# Mutating a minibinder against a bacterial DUF5618 protein

The binder covers a patch of a bacterial DUF5618 domain-containing protein formed by helices rich in acidic residues and by loops bearing histidine, leucine and arginine. All structures and binding effects described here come from computation rather than measurement.

Target sequence: MKELVRYLDNAKELLRKSPIEGNHYTDEKYVKSACGVAYLGVLKAIEEHLLKKGLTKKELPKKVEEYRNALQKYVSVHNGKLLKEFDDLYDELHIAGYYRGLLHRVDIVKGALKSAEEFIEELK

Starting minibinder, 65 residues: MTIPERKHESLKYALRLERILANNNSSRSEADKKKMEKWIIKLASGDTSEEELDEIERFIKEAEQ

This is the structural model for those sequences.
Amino acid sequence: MKELVRYLDNAKELLRKSPIEGNHYTDEKYVKSACGVAYLGVLKAIEEHLLKKGLTKKELPKKVEEYRNALQKYVSVHNGKLLKEFDDLYDELHIAGYYRGLLHRVDIVKGALKSAEEFIEELK
Amino acid sequence: MTIPERKHESLKYALRLERILANNNSSRSEADKKKMEKWIIKLASGDTSEEELDEIERFIKEAEQ
Repeated sequence: MKELVRYLDNAKELLRKSPIEGNHYTDEKYVKSACGVAYLGVLKAIEEHLLKKGLTKKELPKKVEEYRNALQKYVSVHNGKLLKEFDDLYDELHIAGYYRGLLHRVDIVKGALKSAEEFIEELK
Repeated sequence: MTIPERKHESLKYALRLERILANNNSSRSEADKKKMEKWIIKLASGDTSEEELDEIERFIKEAEQ
């Protein structure tokens, strides 16, 4: 759990390194990195939950579809709410934020990180 | 919902639809895909008036059928 909190704290620290102009982060590399680190925190939260459910380290997912399937099989108890949240985090943090570098608005980036935080809390 | 919350929800919907359309690409016009991409960029990086946000939300709702 301590390592998991560090992922989100690191993401927030990276964001603080980017200047802000007109509600936009101006240094793309810090925003991309923050999104990537936040997404890794999401994946770590899933892994820690699965270990608590009795999976071994070798049984942990390695690809996005495996993480998604594991959430569906071992975790989702509220009509797929967590599964939808995971898909949104993948789209927003991993693809749009990290890979494509599209997230520049402060409100959007902070909202995405808040969503990651809420997802991680839900898995505790 | 506040305006920032509406923008964030619209972005999540648009990204979801973009992913779905990429996987089942034959049923949508290229113009619709370019409009979707434009609005994703505007929501994620640009400035959006409340009137533009209303238009984006309507387009997303119609595109979901």

Each design is made from and compared with the template, meaning the best design so far. Mutations always refer to the binder.

## Design 1

Problem: What do p.Lys7Arg in helix 1 and p.Gly46Glu in the loop after helix 2 do together?

Solution: The pair is computed to be highly unfavorable. In the template, Lys7 lies near the like-charged target Arg105, to which the Gly46 backbone hydrogen-bonds. The variant cannot be placed reliably. Arginine retains the repelling charge and glutamate may strain the loop, but neither effect is isolated.

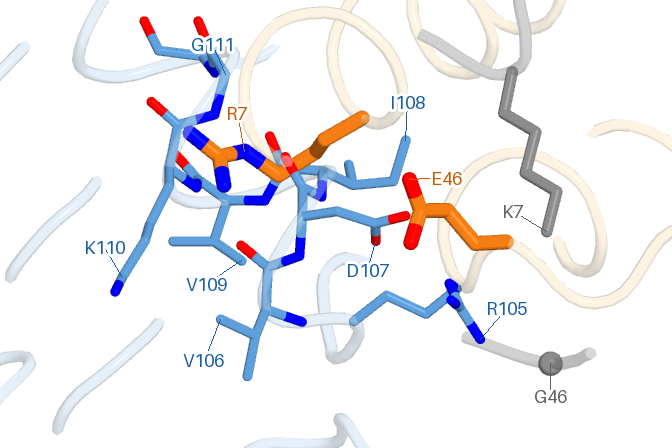
Mutations p.Lys7Arg and p.Gly46Glu are overlaid on the template's pose near target Arg105 and Ile108, with old side chains gray, new ones orange and target residues blue. Dashes in these pictures mark polar contacts in a single prediction; only those that persist from model to model count as bonds in the text.

## Design 2

Problem: How does the loop mutation p.Ser27Gly fare?

Solution: It scores far below the template. Ser27 has no lasting target contact, yet the binding mode becomes uncertain without it. Contacts do not explain this; glycine may make the loop too flexible.

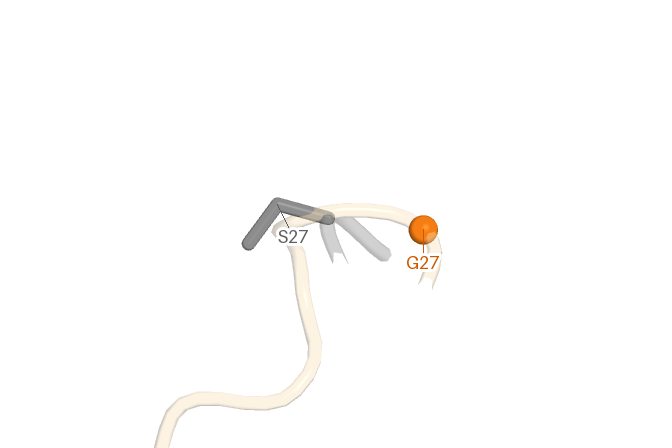
Mutation p.Ser27Gly is overlaid on the template's pose, with no target residue nearby.

## Design 3

Problem: What follows from p.Leu43Phe in helix 2?

Solution: The design is predicted to bind much more weakly. Leu43 only grazes target Arg105 and Ile108, and phenylalanine yields no dependable complex. The ring may disturb the binder's own packing.

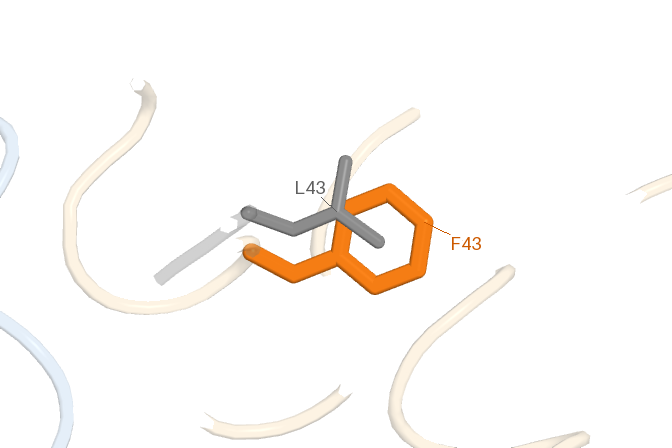
Mutation p.Leu43Phe is shown on the template's pose, without target residues.

## Design 4

Problem: Helix 1 receives p.Leu11Lys and p.Leu15Ser. What happens?

Solution: The predicted effect is strongly negative. Leu11 rests against target Ile108, and Leu15 against target Asp91, Glu92 and Ala96. The variant's placement is unresolved. Polar replacements probably spoil this packing, though their separate contributions are unknown.

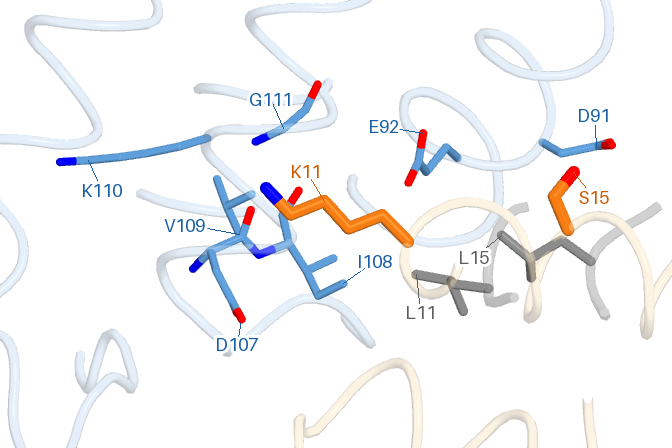
Mutations p.Leu11Lys and p.Leu15Ser are superimposed on the template's pose by target Asp91, Glu92 and Ile108.

## Design 5

Problem: What does p.Ser45Tyr do at the end of helix 2?

Solution: It is computed to be very unfavorable. Ser45 nestles against target His104 and hydrogen-bonds to it and to the target Leu102 backbone, while its own backbone bonds to target His24. Tyrosine gives no trustworthy arrangement, probably being too large for this niche.

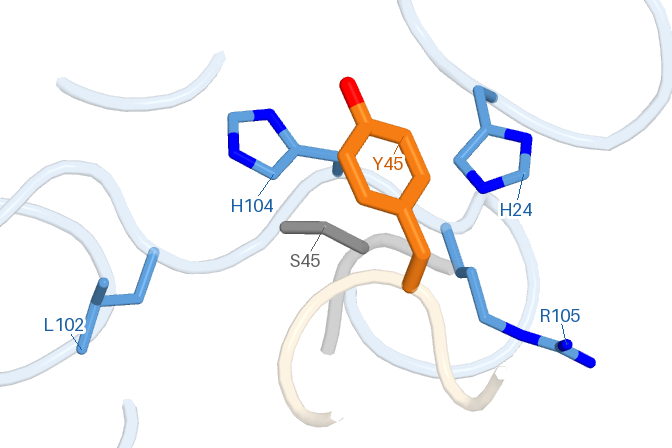
Mutation p.Ser45Tyr appears with target His24, Leu102, His104 and Arg105.

## Design 6

Problem: How does p.Trp39Tyr in helix 2 compare?

Solution: It is predicted to bind more tightly and becomes the template. Neither ring keeps contact with the target, so the interface offers no explanation. The smaller aromatic may suit the binder's fold better.

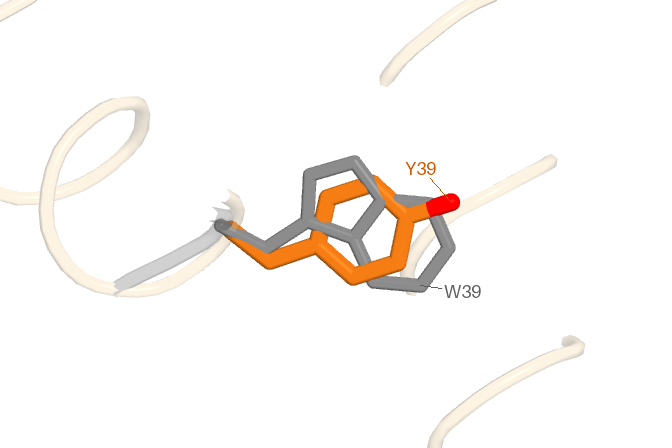
Mutation p.Trp39Tyr is shown with no target residue in range.

## Design 7

Problem: What is the effect of p.Arg16Trp in helix 1?

Solution: The design scores below the template. Arg16 forms a salt bridge with target Asp88, although it also lies near target Lys84. Tryptophan merely brushes target Asp91. Losing the bridge apparently outweighs any relief from repulsion.

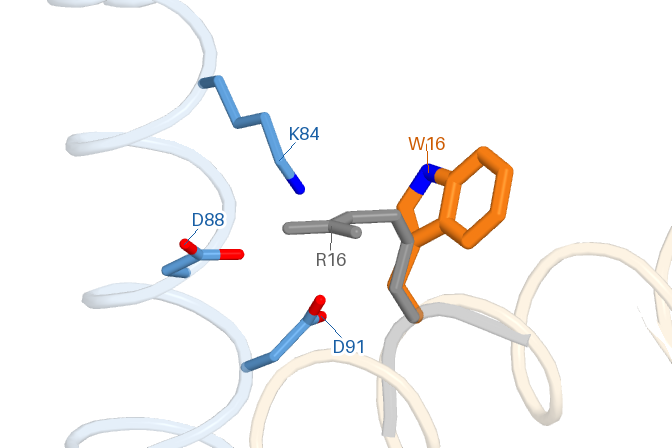
Mutation p.Arg16Trp appears beside target Lys84, Asp88 and Asp91.

## Design 8

Problem: Helix 2 takes p.Ala44Asp. What results?

Solution: Binding is predicted to be far weaker. Ala44 sits against target Leu102 and Leu103 and makes backbone-to-backbone hydrogen bonds with target His104 and Arg105. No convincing complex emerges with aspartate, plausibly because burying a charge against leucines is costly.

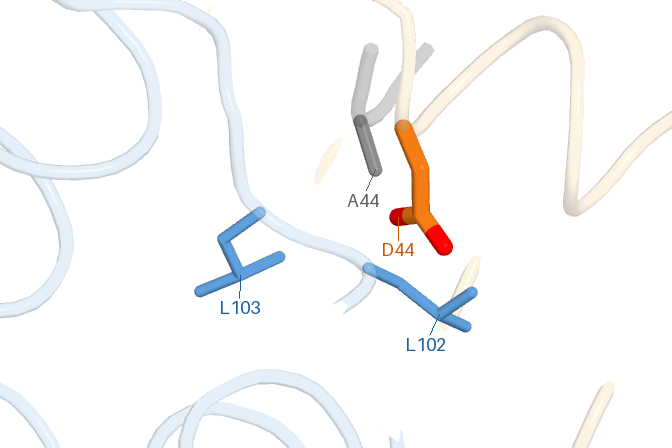
Mutation p.Ala44Asp is laid onto the template's pose by target Leu102 and Leu103.

## Design 9

Problem: How do p.Tyr13Arg in helix 1 and the loop mutation p.Ser26Thr fare together?

Solution: The predicted effect is positive, and both join p.Trp39Tyr in the template. Tyr13 skims target Lys84, whereas Arg13 has no persistent target contact, nor does either residue at position 26. Contacts do not account for the gain, and neither mutation can be credited alone.

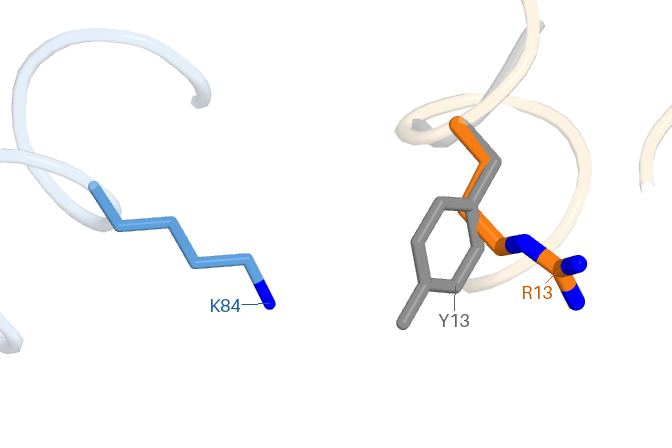
Mutation p.Tyr13Arg is shown with target Lys84.

## Design 10

Problem: What comes of p.Glu37Asp in helix 2 with p.Asp47Glu in the following loop?

Solution: The design scores far below the template. Glu37 hardly reaches target Arg100, while Asp37 forms a salt bridge with it. Glu47 keeps the bridge that Asp47 makes to target Arg105 and adds packing against target His24. These apparent gains leave the drop unexplained.

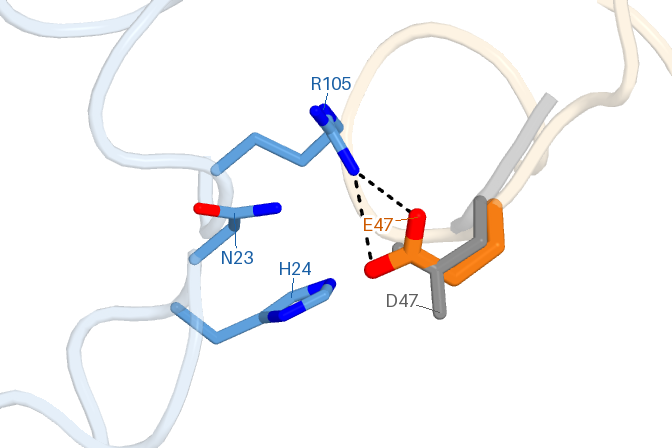
Mutation p.Asp47Glu appears with target Asn23, His24 and Arg105.

## Design 11

Problem: Where helix 2 meets the loop, what do p.Ser45Gly and p.Gly46Ile do?

Solution: Together they are computed to be strongly unfavorable. The original residues hydrogen-bond to target His24, Leu102, His104 and Arg105; the variant has no reliable placement. Losing the serine hydroxyl, forcing a branched residue into the turn, or both could be responsible.

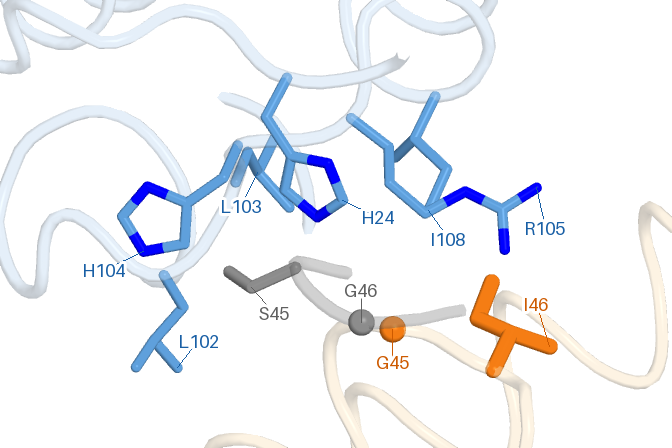
Mutations p.Ser45Gly and p.Gly46Ile are shown near target His24, Leu102, His104 and Arg105.

## Design 12

Problem: What happens with p.Leu43Tyr in helix 2?

Solution: The design is predicted to bind much more weakly. Leucine's faint contact with target Arg105 and Ile108 gives way to an uncertain complex. As with phenylalanine, an aromatic ring may fit the binder poorly here.

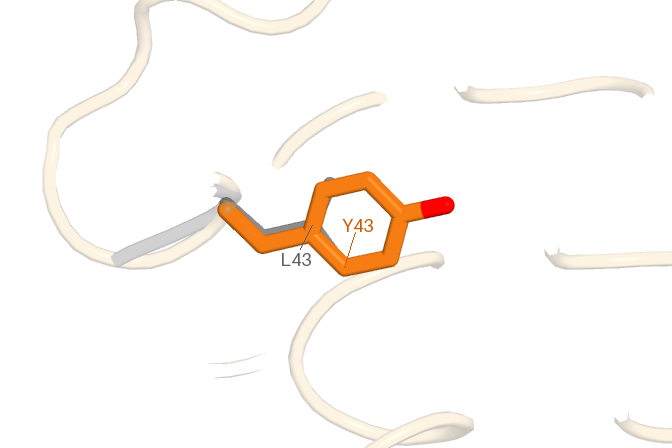
Mutation p.Leu43Tyr is overlaid on the template's pose, without target residues.

## Design 13

Problem: How does p.Ala44Gly in helix 2 fare?

Solution: It scores about level with the template and is not kept. Glycine loses the packing against target Leu102 and Leu103 but retains the backbone bonds to target His104 and Arg105. Binder Ser45 gains a hydrogen bond to the target His104 backbone, which may compensate.

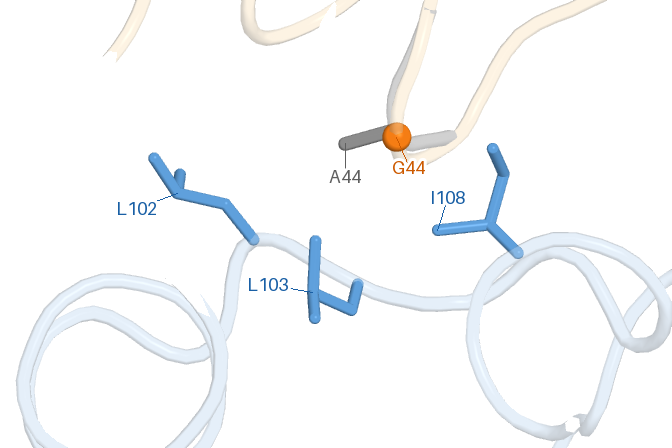
Mutation p.Ala44Gly appears with target Leu102, Leu103 and Ile108.

## Design 14

Problem: What does p.Leu11Ala do in helix 1?

Solution: Its predicted effect is large and negative. Leu11 leans on target Ile108, and with alanine the binding geometry is unclear. Since alanine is also nonpolar, side-chain size seems to matter here.

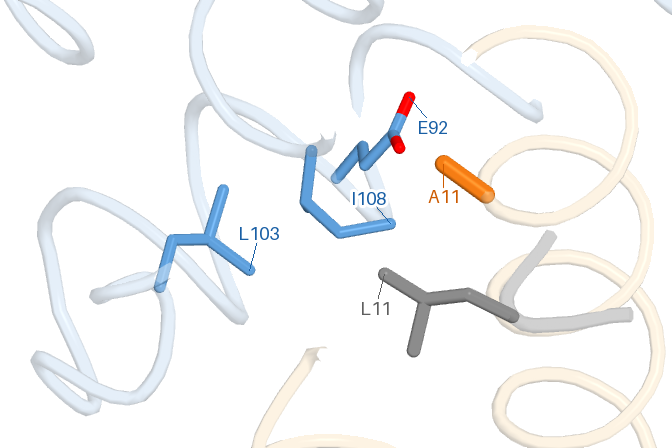
Mutation p.Leu11Ala is laid onto the template's pose near target Glu92, Leu103 and Ile108.

## Design 15

Problem: The loop after helix 2 receives p.Asp47Pro. What follows?

Solution: The mutation is computed to be unfavorable. Asp47 forms a salt bridge with target Arg105, which proline touches only lightly. The missing charge pair is a likely cause, though proline also constrains the backbone.

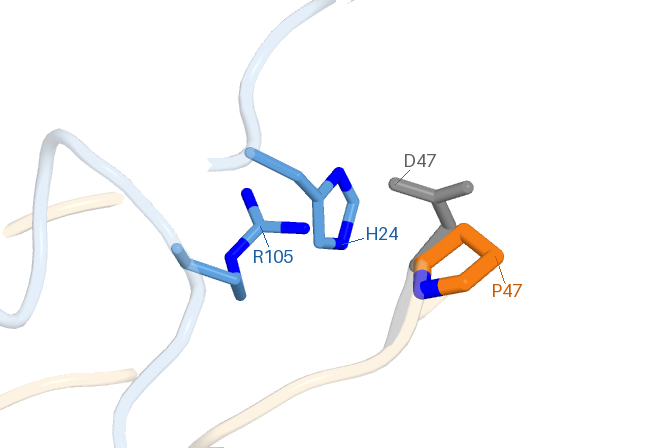
Mutation p.Asp47Pro is shown beside target His24 and Arg105.

## Design 16

Problem: How does helix 1 respond to p.Lys7Leu with p.Leu15Asn?

Solution: The design scores far below the template. Leu7 removes a positive charge near target Arg105, while Asn15 replaces the leucine lying against target Asp91, Glu92 and Ala96. The resulting complex is poorly defined. Lost packing at position 15 would fit Design 4 too, but neither design isolates it.

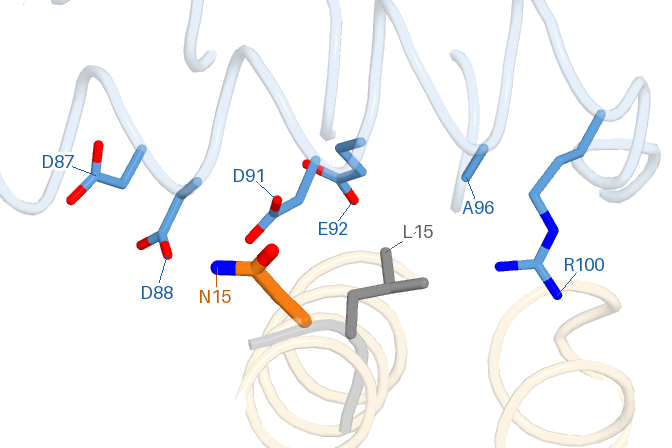
Mutation p.Leu15Asn is superimposed on the template's pose near target Asp91, Glu92 and Ala96.

## Design 17

Problem: What is the effect of p.Arg19Glu in helix 1?

Solution: Much weaker binding is predicted. Arg19 lies along target Asp91 and forms a salt bridge with it. The glutamate variant cannot be positioned with confidence, probably because attraction turns into repulsion.

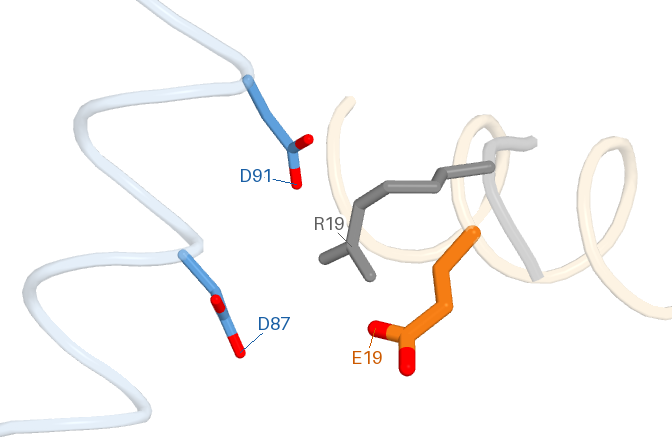
Mutation p.Arg19Glu is overlaid on the template's pose by target Asp87 and Asp91.

## What this target wants from a binder

The overall best is Design 9, carrying p.Tyr13Arg, p.Ser26Thr and p.Trp39Tyr. It scores far above the start and has a confidently predicted interface, although none of its new residues steadily contacts the target.

Final sequence: MTIPERKHESLKRALRLERILANNNTSRSEADKKKMEKYIIKLASGDTSEEELDEIERFIKEAEQ

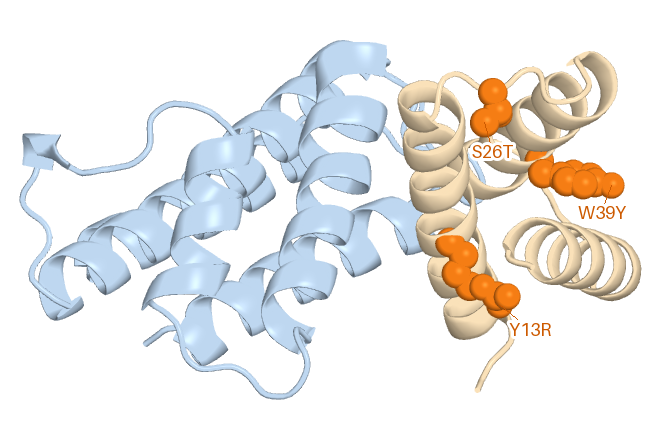
The final complex shows the target in pale blue and the binder in pale orange, with side chains that differ from the start as orange spheres.

On binder helix 1, the predictions favor a sizeable nonpolar side chain at position 11 against target Ile108, and probably another at 15 against target Asp91, Glu92 and Ala96. They also favor arginines at 16 and 19, paired with target Asp88 and Asp91. Binder His8 hydrogen-bonds to target Glu92, Lys12 rests on target Asp88 and Glu92, and Glu18 pairs with target Arg100, though these positions are untested.

Around the end of binder helix 2, the predictions favor small residues that hydrogen-bond to the target loop from Leu102 to Arg105: alanine or glycine at 44, serine at 45 and probably glycine at 46. Aspartate at 47 supplies a salt bridge to target Arg105.

The predictions argue against acids at binder positions 19 and 44, aromatics at 16, 43 and 45, alanine at 11, proline at 47 and glycine at 27. Overall, they favor preserving both contact regions and seeking gains outside them, where a mutation can still be costly.